# A nanobody on the helix and loops of a finger-like domain

Target, an MJ0042 family finger-like domain-containing protein from Variovorax (possibly one domain of it): MALEKMLEVLRERLDVEKARDSQKAVWQAFWNEAQKESGKPIPCPFCFVHTNQVNRIIPLPNEGKVARGRCEVCRNEYRWPDADA

Starting nanobody, 125 residues: EVQLVESGGGLVEAGGSLRLSCVASGLTFSRADMAWFRQVPGQEREFVSHIYYIANYTYYADSVKGRFTISRDNAKNAMYLQMNELKPDDTAVYYCAARETSVYGPPRPEYYDFWGQGTQVTVSS

Structure prediction before any mutation:
Amino acid sequence: MALEKMLEVLRERLDVEKARDSQKAVWQAFWNEAQKESGKPIPCPFCFVHTNQVNRIIPLPNEGKVARGRCEVCRNEYRWPDADA
Amino acid sequence: EVQLVESGGGLVEAGGSLRLSCVASGLTFSRADMAWFRQVPGQEREFVSHIYYIANYTYYADSVKGRFTISRDNAKNAMYLQMNELKPDDTAVYYCAARETSVYGPPRPEYYDFWGQGTQVTVSS
Repeated sequence: MALEKMLEVLRERLDVEKARDSQKAVWQAFWNEAQKESGKPIPCPFCFVHTNQVNRIIPLPNEGKVARGRCEVCRNEYRWPDADA
Repeated sequence: EVQLVESGGGLVEAGGSLRLSCVASGLTFSRADMAWFRQVPGQEREFVSHIYYIANYTYYADSVKGRFTISRDNAKNAMYLQMNELKPDDTAVYYCAARETSVYGPPRPEYYDFWGQGTQVTVSS
């Protein structure tokens, strides 16, 4: 649930940033691989589209039932529902 | 024990081409990220190119984009750097680097666990 909502928000950001289909597929591969390990890094869609770097989003404290993260490089914030409360 | 051995360096005129190789042993190559760095005496190691095992995704320093191509052959435990349109500023010792843990972030030398001994590339004008 929370991971599904996070993925939705980040994939929407790829669209907002005008990612090509090939870029979306590669970004998705990094997302999928990250899910296989504890402490999974979350790839920043903004950095991926605009710099071709695979940079990670650092989690921030929730604001109530809203989860947050910020990219450690571009510092964009991302927000998604944390429905696992 | 992990070993990385570079080869293919040499002397070449400006505008020429070289192909570097890095052969790895002692690691699970198909799950390793691989990179090339280079160093001029008196300077810190400079990132050149990276290939992630994920999607075989490649990333290049701006100074080499369009001229250099990184590739890998998992069957041979080898990584390559094809260097075209070489310039005197490309003169350096080139190092192969590897890591077995996914690290997302800018490519910094501190993120690589294993290093080769280097191969000299000299580009004359």

## The site and the starting contacts

Residues in both chains are numbered sequentially along the sequences shown, so the nanobody numbers do not follow an antibody scheme. Every structure and every outcome described here was computed; none was measured in an assay.

The target's site is built around one helix, which presents Val26, Ala29, Phe30, Glu33 and Ala34. Beside it lie Pro41, Ile42 and Pro43 in a loop, Phe48 in a second helix, and the stretch from Asn52 to Arg56. Val73 sits in a separate loop. The surface is largely nonpolar, with an acidic spot at Glu33 and a polar edge at Asn52 and Gln53.

In the starting model, the binder's CDR1 contributed Arg31, which formed a salt bridge with target Glu33. From CDR2, Tyr52, Tyr53, Ile54, Tyr57 and Tyr59 covered the helix and the polar edge. From CDR3, Tyr104 lay across Phe30, Ala34, Pro41, Pro43 and Val54, Gly105 paired backbone to backbone with Val54, and Pro106 rested on Val73.

## Tyrosine 52 to glycine

The first candidate changed CDR2 residue 52 from tyrosine to glycine. The predicted grip of this variant on the target loosened greatly, and the starting design was kept. Tyr52 had packed against target Phe30 and Val54. The model could not place Gly52 reliably, so its new contacts cannot be read. A likely reason for the drop is that glycine has no side chain with which to cover those two nonpolar residues.

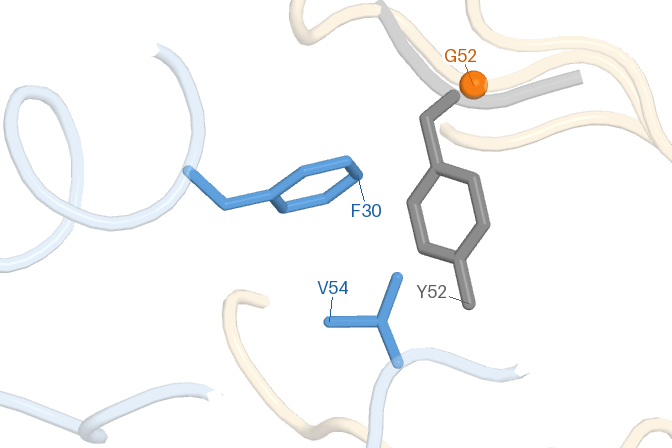
Close-up of tyrosine 52 to glycine, with the old side chain in gray, the new one in orange and target residues Phe30 and Val54 in blue. These views use one predicted model apiece and draw its polar contacts as dashes; only those that persist from model to model count as bonds in the text.

## Tyrosine 59 to serine

This mutation was also in CDR2, at the polar edge of the site. In the serine 59 variant, the bond with the target was predicted to be weaker than in the working design, which stayed unchanged. Tyr59 had packed on target Asn52 and Gln53 and hydrogen-bonded to Gln53. Ser59 only grazed Asn52, and a new contact between binder Tyr104 and target Arg56 did not make up the difference. Serine is probably too short to replace the tyrosine's contacts.

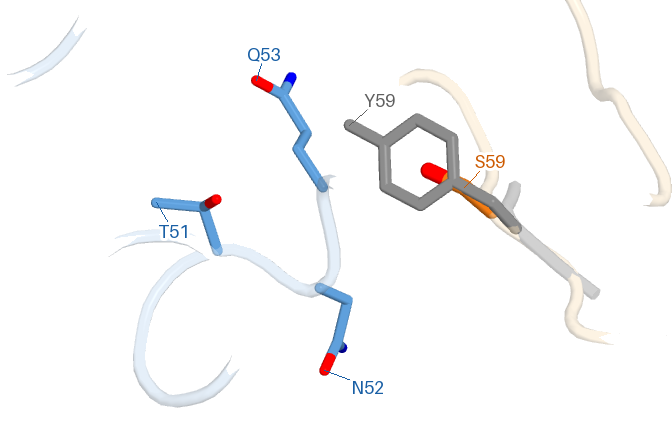
Close-up of tyrosine 59 to serine, with target residues Thr51, Asn52 and Gln53.

## Tyrosine 59 to leucine with tyrosine 104 to valine

Two tyrosines were replaced by aliphatic residues, one in CDR2 and one in CDR3. There was reason to expect that the pair would make binding to the target much weaker, and it was not carried forward. Tyr59 had its contacts with target Asn52 and Gln53. Tyr104 packed broadly and hydrogen-bonded to the backbone of target Phe30. Neither replacement could be placed with confidence. Both lose an aromatic ring and a hydroxyl, but this candidate cannot show which loss mattered more.

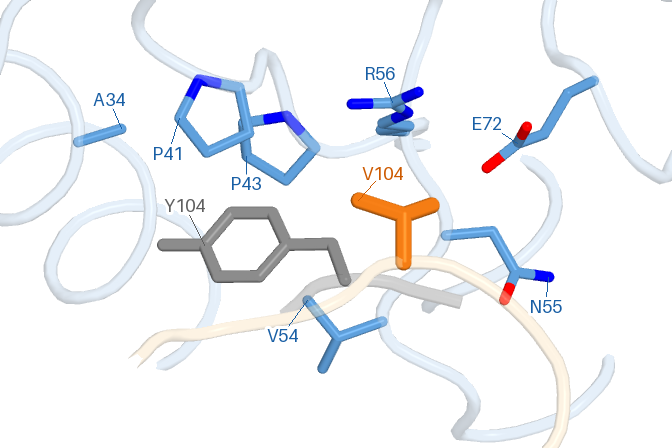
Close-up of tyrosine 104 to valine, laid onto the earlier design's pose, with target residues Ala34, Pro41, Pro43, Val54, Asn55, Arg56 and Glu72.

## Tyrosine 53 to phenylalanine with tyrosine 57 to histidine

Both mutations fell in CDR2. The predicted grip of the double variant on the target tightened, and it became the working design. Tyr53 had packed on target Glu33 and hydrogen-bonded to it; Phe53 kept the packing without the hydrogen bond. His57 held on to Val26, Phe30, Phe48 and Asn52, including the hydrogen bond to the backbone of Asn52, and gave up only Val54. On paper contacts were lost, so the contacts do not explain the gain, and the two mutations cannot be credited separately.

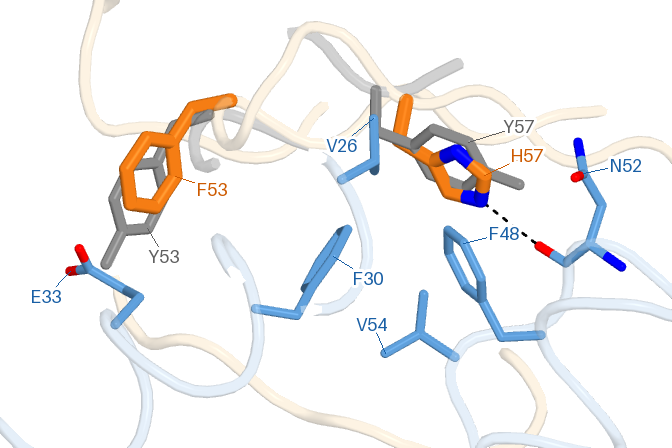
Close-up of tyrosine 57 to histidine and tyrosine 53 to phenylalanine, with target residues Val26, Phe30, Glu33, Phe48, Asn52 and Val54.

## Tyrosine 59 to glutamine

Position 59 was changed again, now on the new working design. In the glutamine 59 variant, the bond with the target was predicted to be about as strong as in the working design, which was retained. The tyrosine's packing on target Asn52 and Gln53 disappeared, along with its hydrogen bond to Gln53. In exchange, the glutamine side chain hydrogen-bonded to the backbone of Asn52. That polar contact may have offset the lost packing.

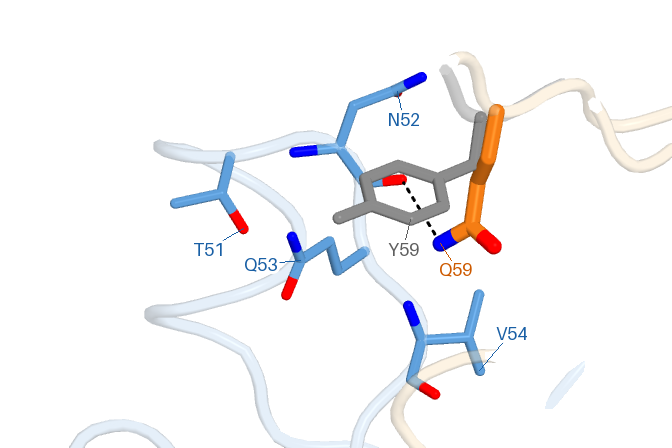
Close-up of tyrosine 59 to glutamine, with target residues Thr51, Asn52, Gln53 and Val54.

## Threonine 58 to isoleucine with glycine 105 to valine

This candidate paired a CDR2 mutation with one in CDR3. There was reason to expect that the combination would make binding to the target much weaker, and the working design stood. Both original residues reached the target through their backbones: Thr58 hydrogen-bonded to Asn52, and Gly105 paired with the backbone of Val54. Neither new residue had a dependable placement. Valine's added bulk may have disturbed the close pairing at 105, though the share owed to isoleucine 58 is unknown.

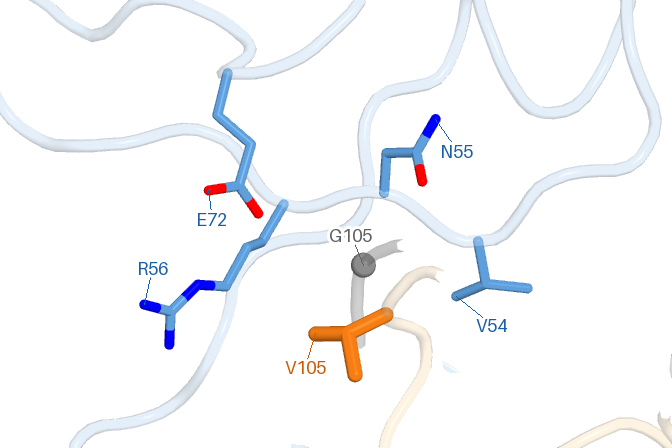
Close-up of glycine 105 to valine, laid onto the earlier design's pose, with target residues Val54, Asn55, Arg56 and Glu72.

## Tyrosine 104 to histidine

Here the broad CDR3 contact was changed alone. The predicted grip of the histidine 104 variant on the target loosened, and the mutation was dropped. Tyr104 had touched Phe30, Ala34, Pro41, Pro43, Val54 and Arg56 on the target, and hydrogen-bonded to the backbone of Phe30. His104 kept only Phe30, Pro41 and Val54. Histidine is aromatic but smaller and more polar, which probably suits this wide, mostly nonpolar patch less well.

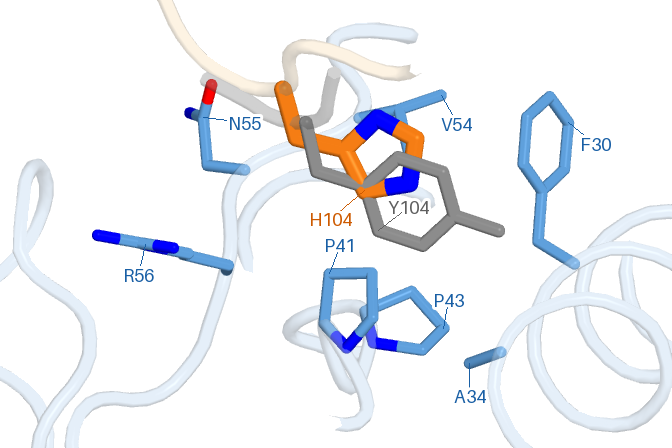
Close-up of tyrosine 104 to histidine, with target residues Phe30, Ala34, Pro41, Pro43, Val54, Asn55 and Arg56.

## Isoleucine 54 to lysine

This mutation put a positive charge in the middle of CDR2. In the lysine 54 variant, the bond with the target was predicted to be far weaker than in the working design, which remained in place. Ile54 had packed on target Ala29, Phe30 and Glu33. Lys54 had no trustworthy position in the model. Glu33 might seem an attractive partner for lysine, but the likely cost is a charged group set against nonpolar Ala29 and Phe30.

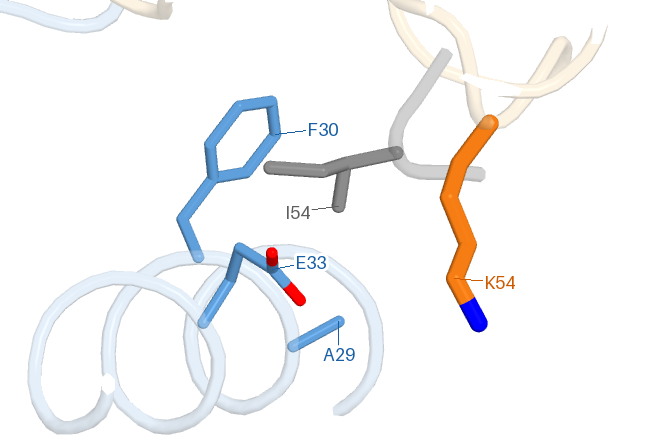
Close-up of isoleucine 54 to lysine, laid onto the earlier design's pose, with target residues Ala29, Phe30 and Glu33.

## Phenylalanine 53 to tryptophan

One aromatic residue replaced another beside the acidic spot. There was reason to expect that this mutation would make binding to the target neither stronger nor weaker, to any clear degree, and phenylalanine was kept. Trp53 packed on target Glu33 as Phe53 had, but the salt bridge between binder Arg31 and Glu33 vanished from the model. The preserved aromatic packing may account for the near tie.

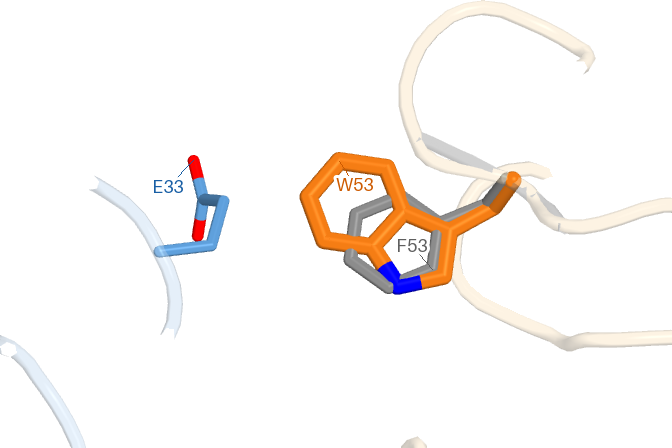
Close-up of phenylalanine 53 to tryptophan, with target residue Glu33.

## Phenylalanine 53 to lysine

The same position then received a positive charge. The predicted grip of the lysine 53 variant on the target loosened greatly, so phenylalanine stayed. Despite the opposite charges, Lys53 made only slight contact with target Glu33, and Arg31 again lost its salt bridge there. Since that bridge was also missing in the near-equal tryptophan variant, its loss alone is a poor explanation. The missing aromatic packing is a likelier one.

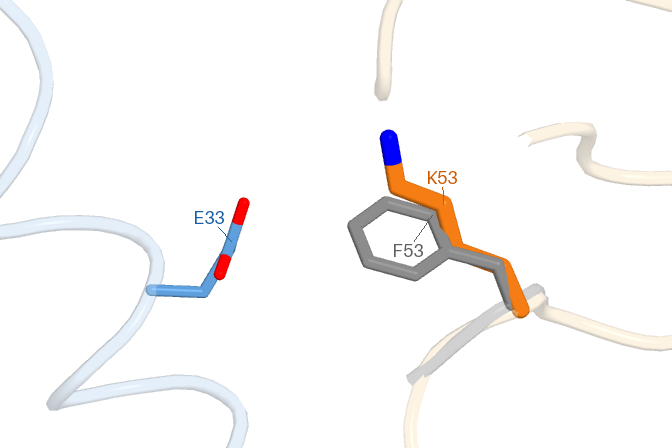
Close-up of phenylalanine 53 to lysine, with target residue Glu33.

## Tyrosine 52 to tryptophan

Position 52 returned, this time with a larger aromatic side chain. In the tryptophan 52 variant, the bond with the target was predicted to be stronger than in the working design, and the mutation was carried forward. Trp52 packed on the same two target residues as Tyr52, Phe30 and Val54. Its larger nonpolar ring system may cover them more fully, which would also fit the poor showing of glycine here.

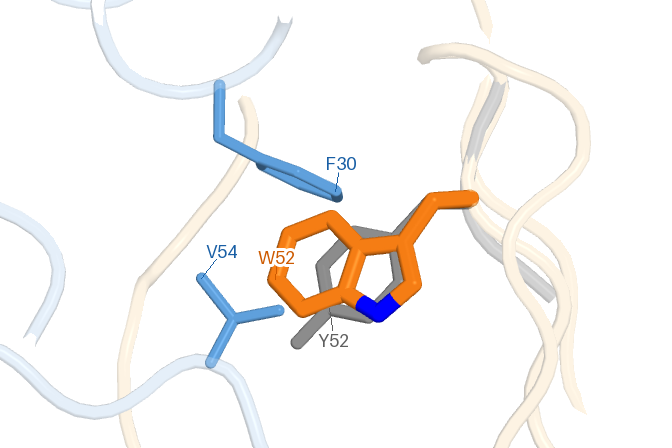
Close-up of tyrosine 52 to tryptophan, with target residues Phe30 and Val54.

## Arginine 31 to tyrosine with tyrosine 59 to tryptophan

This candidate changed CDR1 and the polar edge of CDR2 together. There was reason to expect that the pair would make binding to the target much weaker, and neither mutation was adopted. Arg31 had formed its salt bridge with target Glu33, and Tyr59 had packed on Asn52 and Gln53 while hydrogen-bonding to Gln53. Neither replacement settled into a reliable position. Tyrosine cannot supply arginine's positive charge, but the two effects cannot be separated.

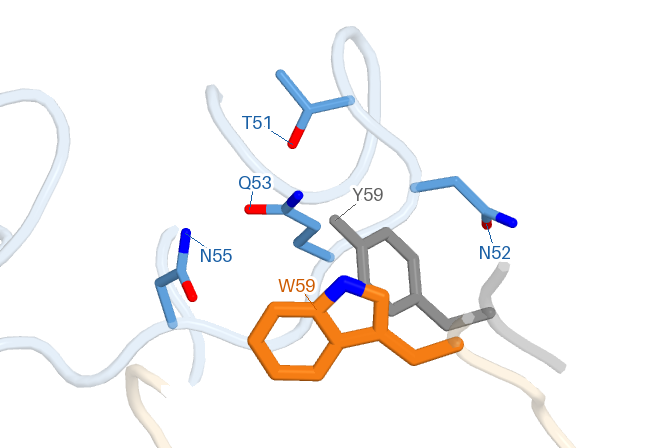
Close-up of tyrosine 59 to tryptophan, with target residues Thr51, Asn52, Gln53 and Asn55.

## Phenylalanine 53 to histidine with threonine 58 to histidine

Two histidines entered CDR2. The predicted grip of the double variant on the target loosened, and the working design was left as it was. His53 had no lasting contact with the target, whereas Phe53 had packed on Glu33. His58 touched Asn52 only lightly, much as Thr58 had. Binder Tyr59 also lost its hydrogen bond to Gln53. The lost packing at 53 may have contributed, but the pair was not tested apart.

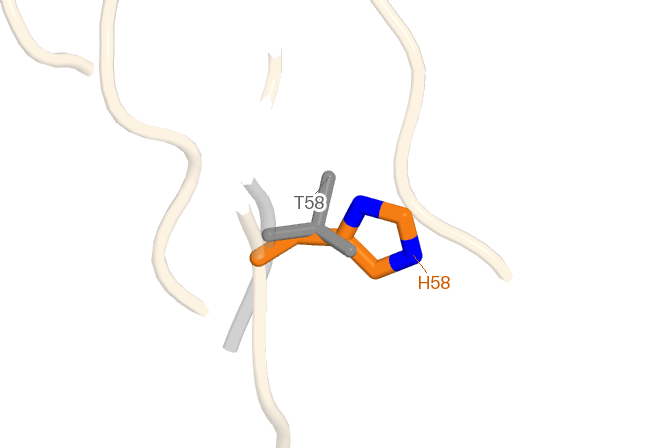
Close-up of threonine 58 to histidine, with no target residue close enough to be drawn.

## Proline 106 to tryptophan

This CDR3 mutation exchanged a compact residue for a very large one. In the tryptophan 106 variant, the bond with the target was predicted to be far weaker than in the working design, and proline was retained. Pro106 had packed on target Val73. Trp106 lost that contact and merely brushed Gln53 and Asn55, while Tyr104 lost its hydrogen bond to the backbone of Phe30. The extra bulk probably does not fit in the space proline occupied.

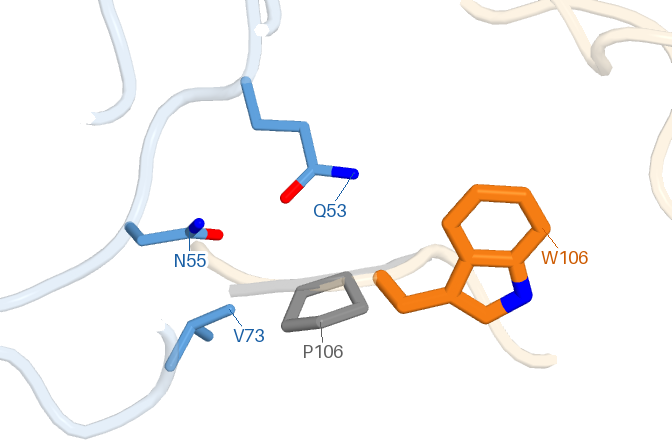
Close-up of proline 106 to tryptophan, with target residues Gln53, Asn55 and Val73.

## Threonine 58 to serine

Here a small polar residue in CDR2 replaced another. There was reason to expect that this mutation would leave binding to the target neither clearly stronger nor clearly weaker, and threonine was kept. Thr58 had touched target Asn52 only lightly, and Ser58 had no steady contact at all. With so little contact to lose, a near tie is unsurprising.

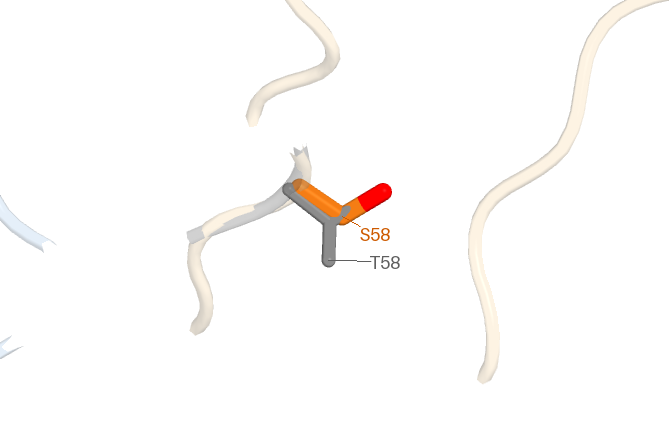
Close-up of threonine 58 to serine, with no target residue close enough to be drawn.

## Tyrosine 59 to asparagine

Position 59 now received a short amide side chain. The predicted grip of the asparagine 59 variant on the target loosened, and tyrosine remained. Asn59 packed on target Asn52 and hydrogen-bonded to both its side chain and its backbone, and the backbone of Thr58 gained a hydrogen bond to Asn52. Against that, contact with Gln53 was gone and His57 no longer packed on Val26. The contacts do not clearly explain the result, especially as glutamine had roughly tied with tyrosine.

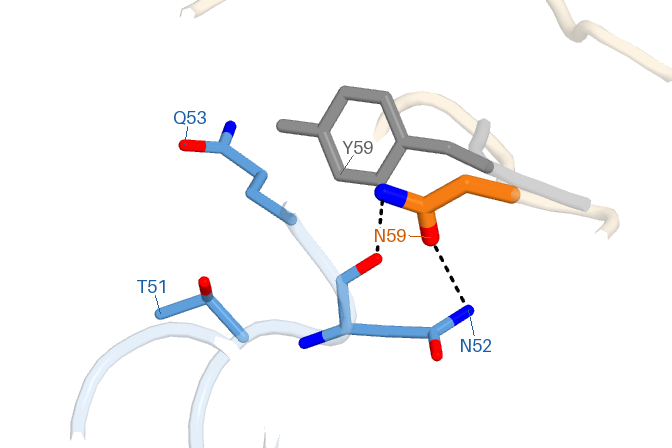
Close-up of tyrosine 59 to asparagine, with target residues Thr51, Asn52 and Gln53.

## Tyrosine 104 to valine

This mutation had appeared earlier alongside leucine 59; now it stood alone. In the valine 104 variant, the bond with the target was predicted to be far weaker than in the working design, which was kept. Tyr104 had packed on Phe30, Pro41, Ile42, Pro43, Val54 and Arg56 and hydrogen-bonded to the backbone of Phe30. Val104 kept only Arg56, and Pro106 came away from Val73. Valine is nonpolar but probably too small to span this patch.

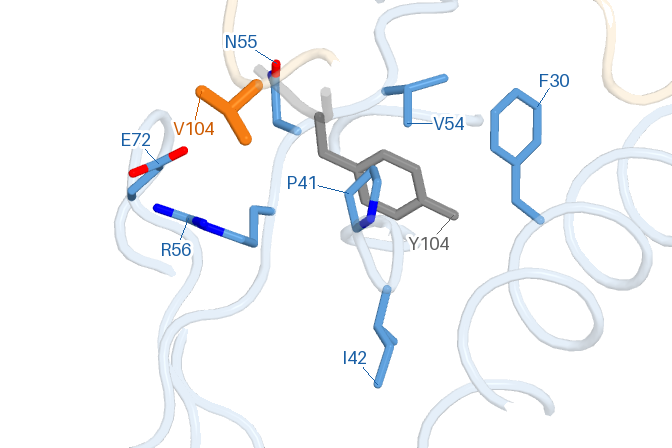
Close-up of tyrosine 104 to valine, with target residues Phe30, Pro41, Ile42, Val54, Asn55, Arg56 and Glu72.

## Glycine 105 to leucine

Glycine 105 was changed again, this time without a companion. There was reason to expect that leucine would make binding to the target much weaker, and glycine was retained. Gly105 had paired backbone to backbone with target Val54, while Leu105 had no secure placement. As with valine earlier, a bulky side chain may interfere with that close pairing.

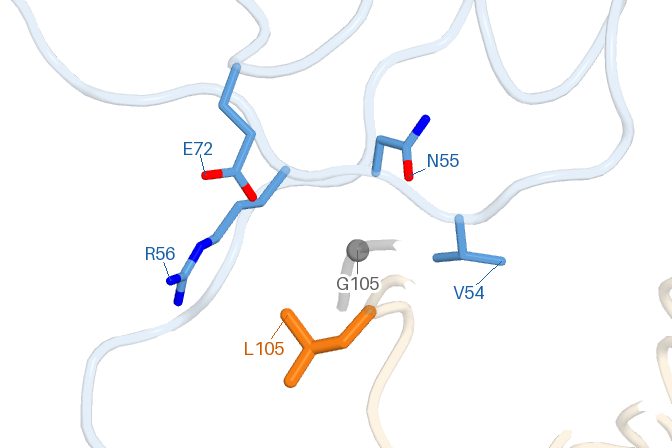
Close-up of glycine 105 to leucine, laid onto the earlier design's pose, with target residues Val54, Asn55, Arg56 and Glu72.

## Tyrosine 111 to asparagine

This mutation lay late in CDR3, at a residue without steady target contact. The predicted grip of the asparagine 111 variant on the target tightened, and it became the working design. Asn111 made no steady contact either, and Tyr104 lost its hydrogen bond to the backbone of target Phe30. The contacts therefore do not explain the gain. They do suggest that this hydrogen bond is not essential while Tyr104 keeps its packing.

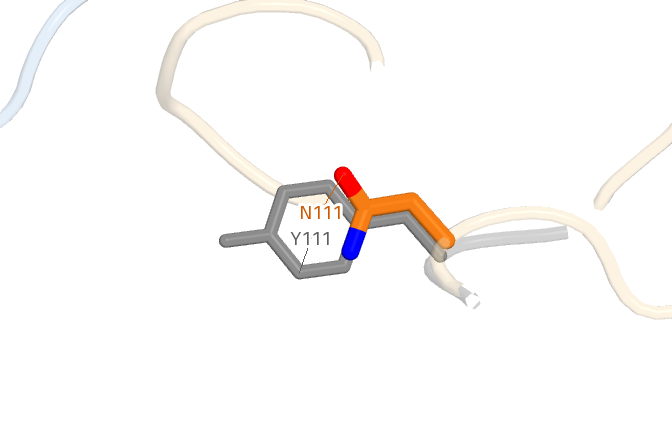
Close-up of tyrosine 111 to asparagine, with no target residue close enough to be drawn.

## The best design

The best design carried four mutations relative to the start: tyrosine 52 to tryptophan, tyrosine 53 to phenylalanine, tyrosine 57 to histidine and tyrosine 111 to asparagine. It was predicted to bind far more strongly than the starting nanobody, and its modelled interface was a confident one.

Final nanobody: EVQLVESGGGLVEAGGSLRLSCVASGLTFSRADMAWFRQVPGQEREFVSHIWFIANHTYYADSVKGRFTISRDNAKNAMYLQMNELKPDDTAVYYCAARETSVYGPPRPENYDFWGQGTQVTVSS

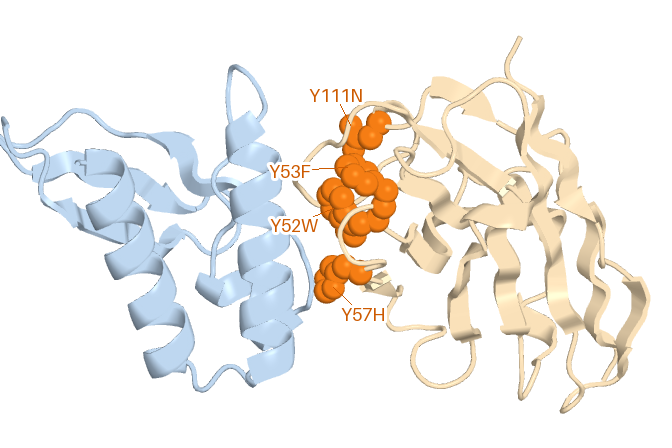
The whole final complex, with the target in pale blue, the binder in pale orange and the side chains that differ from the start as orange spheres.

## What this target wants from a binder

The predictions favor a broad, largely nonpolar surface over target Phe30 and its neighbors. At binder position 52, they favor a large aromatic, with tryptophan ahead of tyrosine and glycine far behind. At 104, they favor tyrosine, whose ring spans Phe30, the proline loop and Val54; histidine and valine both fell short. At 54, isoleucine suits the nonpolar helix face, and lysine is best avoided.

Near target Glu33, the predictions favor an aromatic at position 53. Phenylalanine and tryptophan were nearly equal, while lysine did much worse despite its attractive charge. Arg31 offers a sensible salt bridge to Glu33, but its value remains uncertain because it was replaced only alongside another mutation.

In CDR3, the predictions favor glycine at 105, where the backbone meets Val54, and compact proline at 106 against Val73. Bulky replacements are the thing to avoid at both.

At the polar edge, tyrosine or glutamine at 59 looks preferable to serine or asparagine; leucine and tryptophan were tried only in pairs. Position 58 tolerates serine. Histidine 57 belongs to a favorable pair, but its own contribution is unproven. Finally, asparagine 111 shows that a residue away from the interface can improve a prediction for reasons the contacts do not reveal.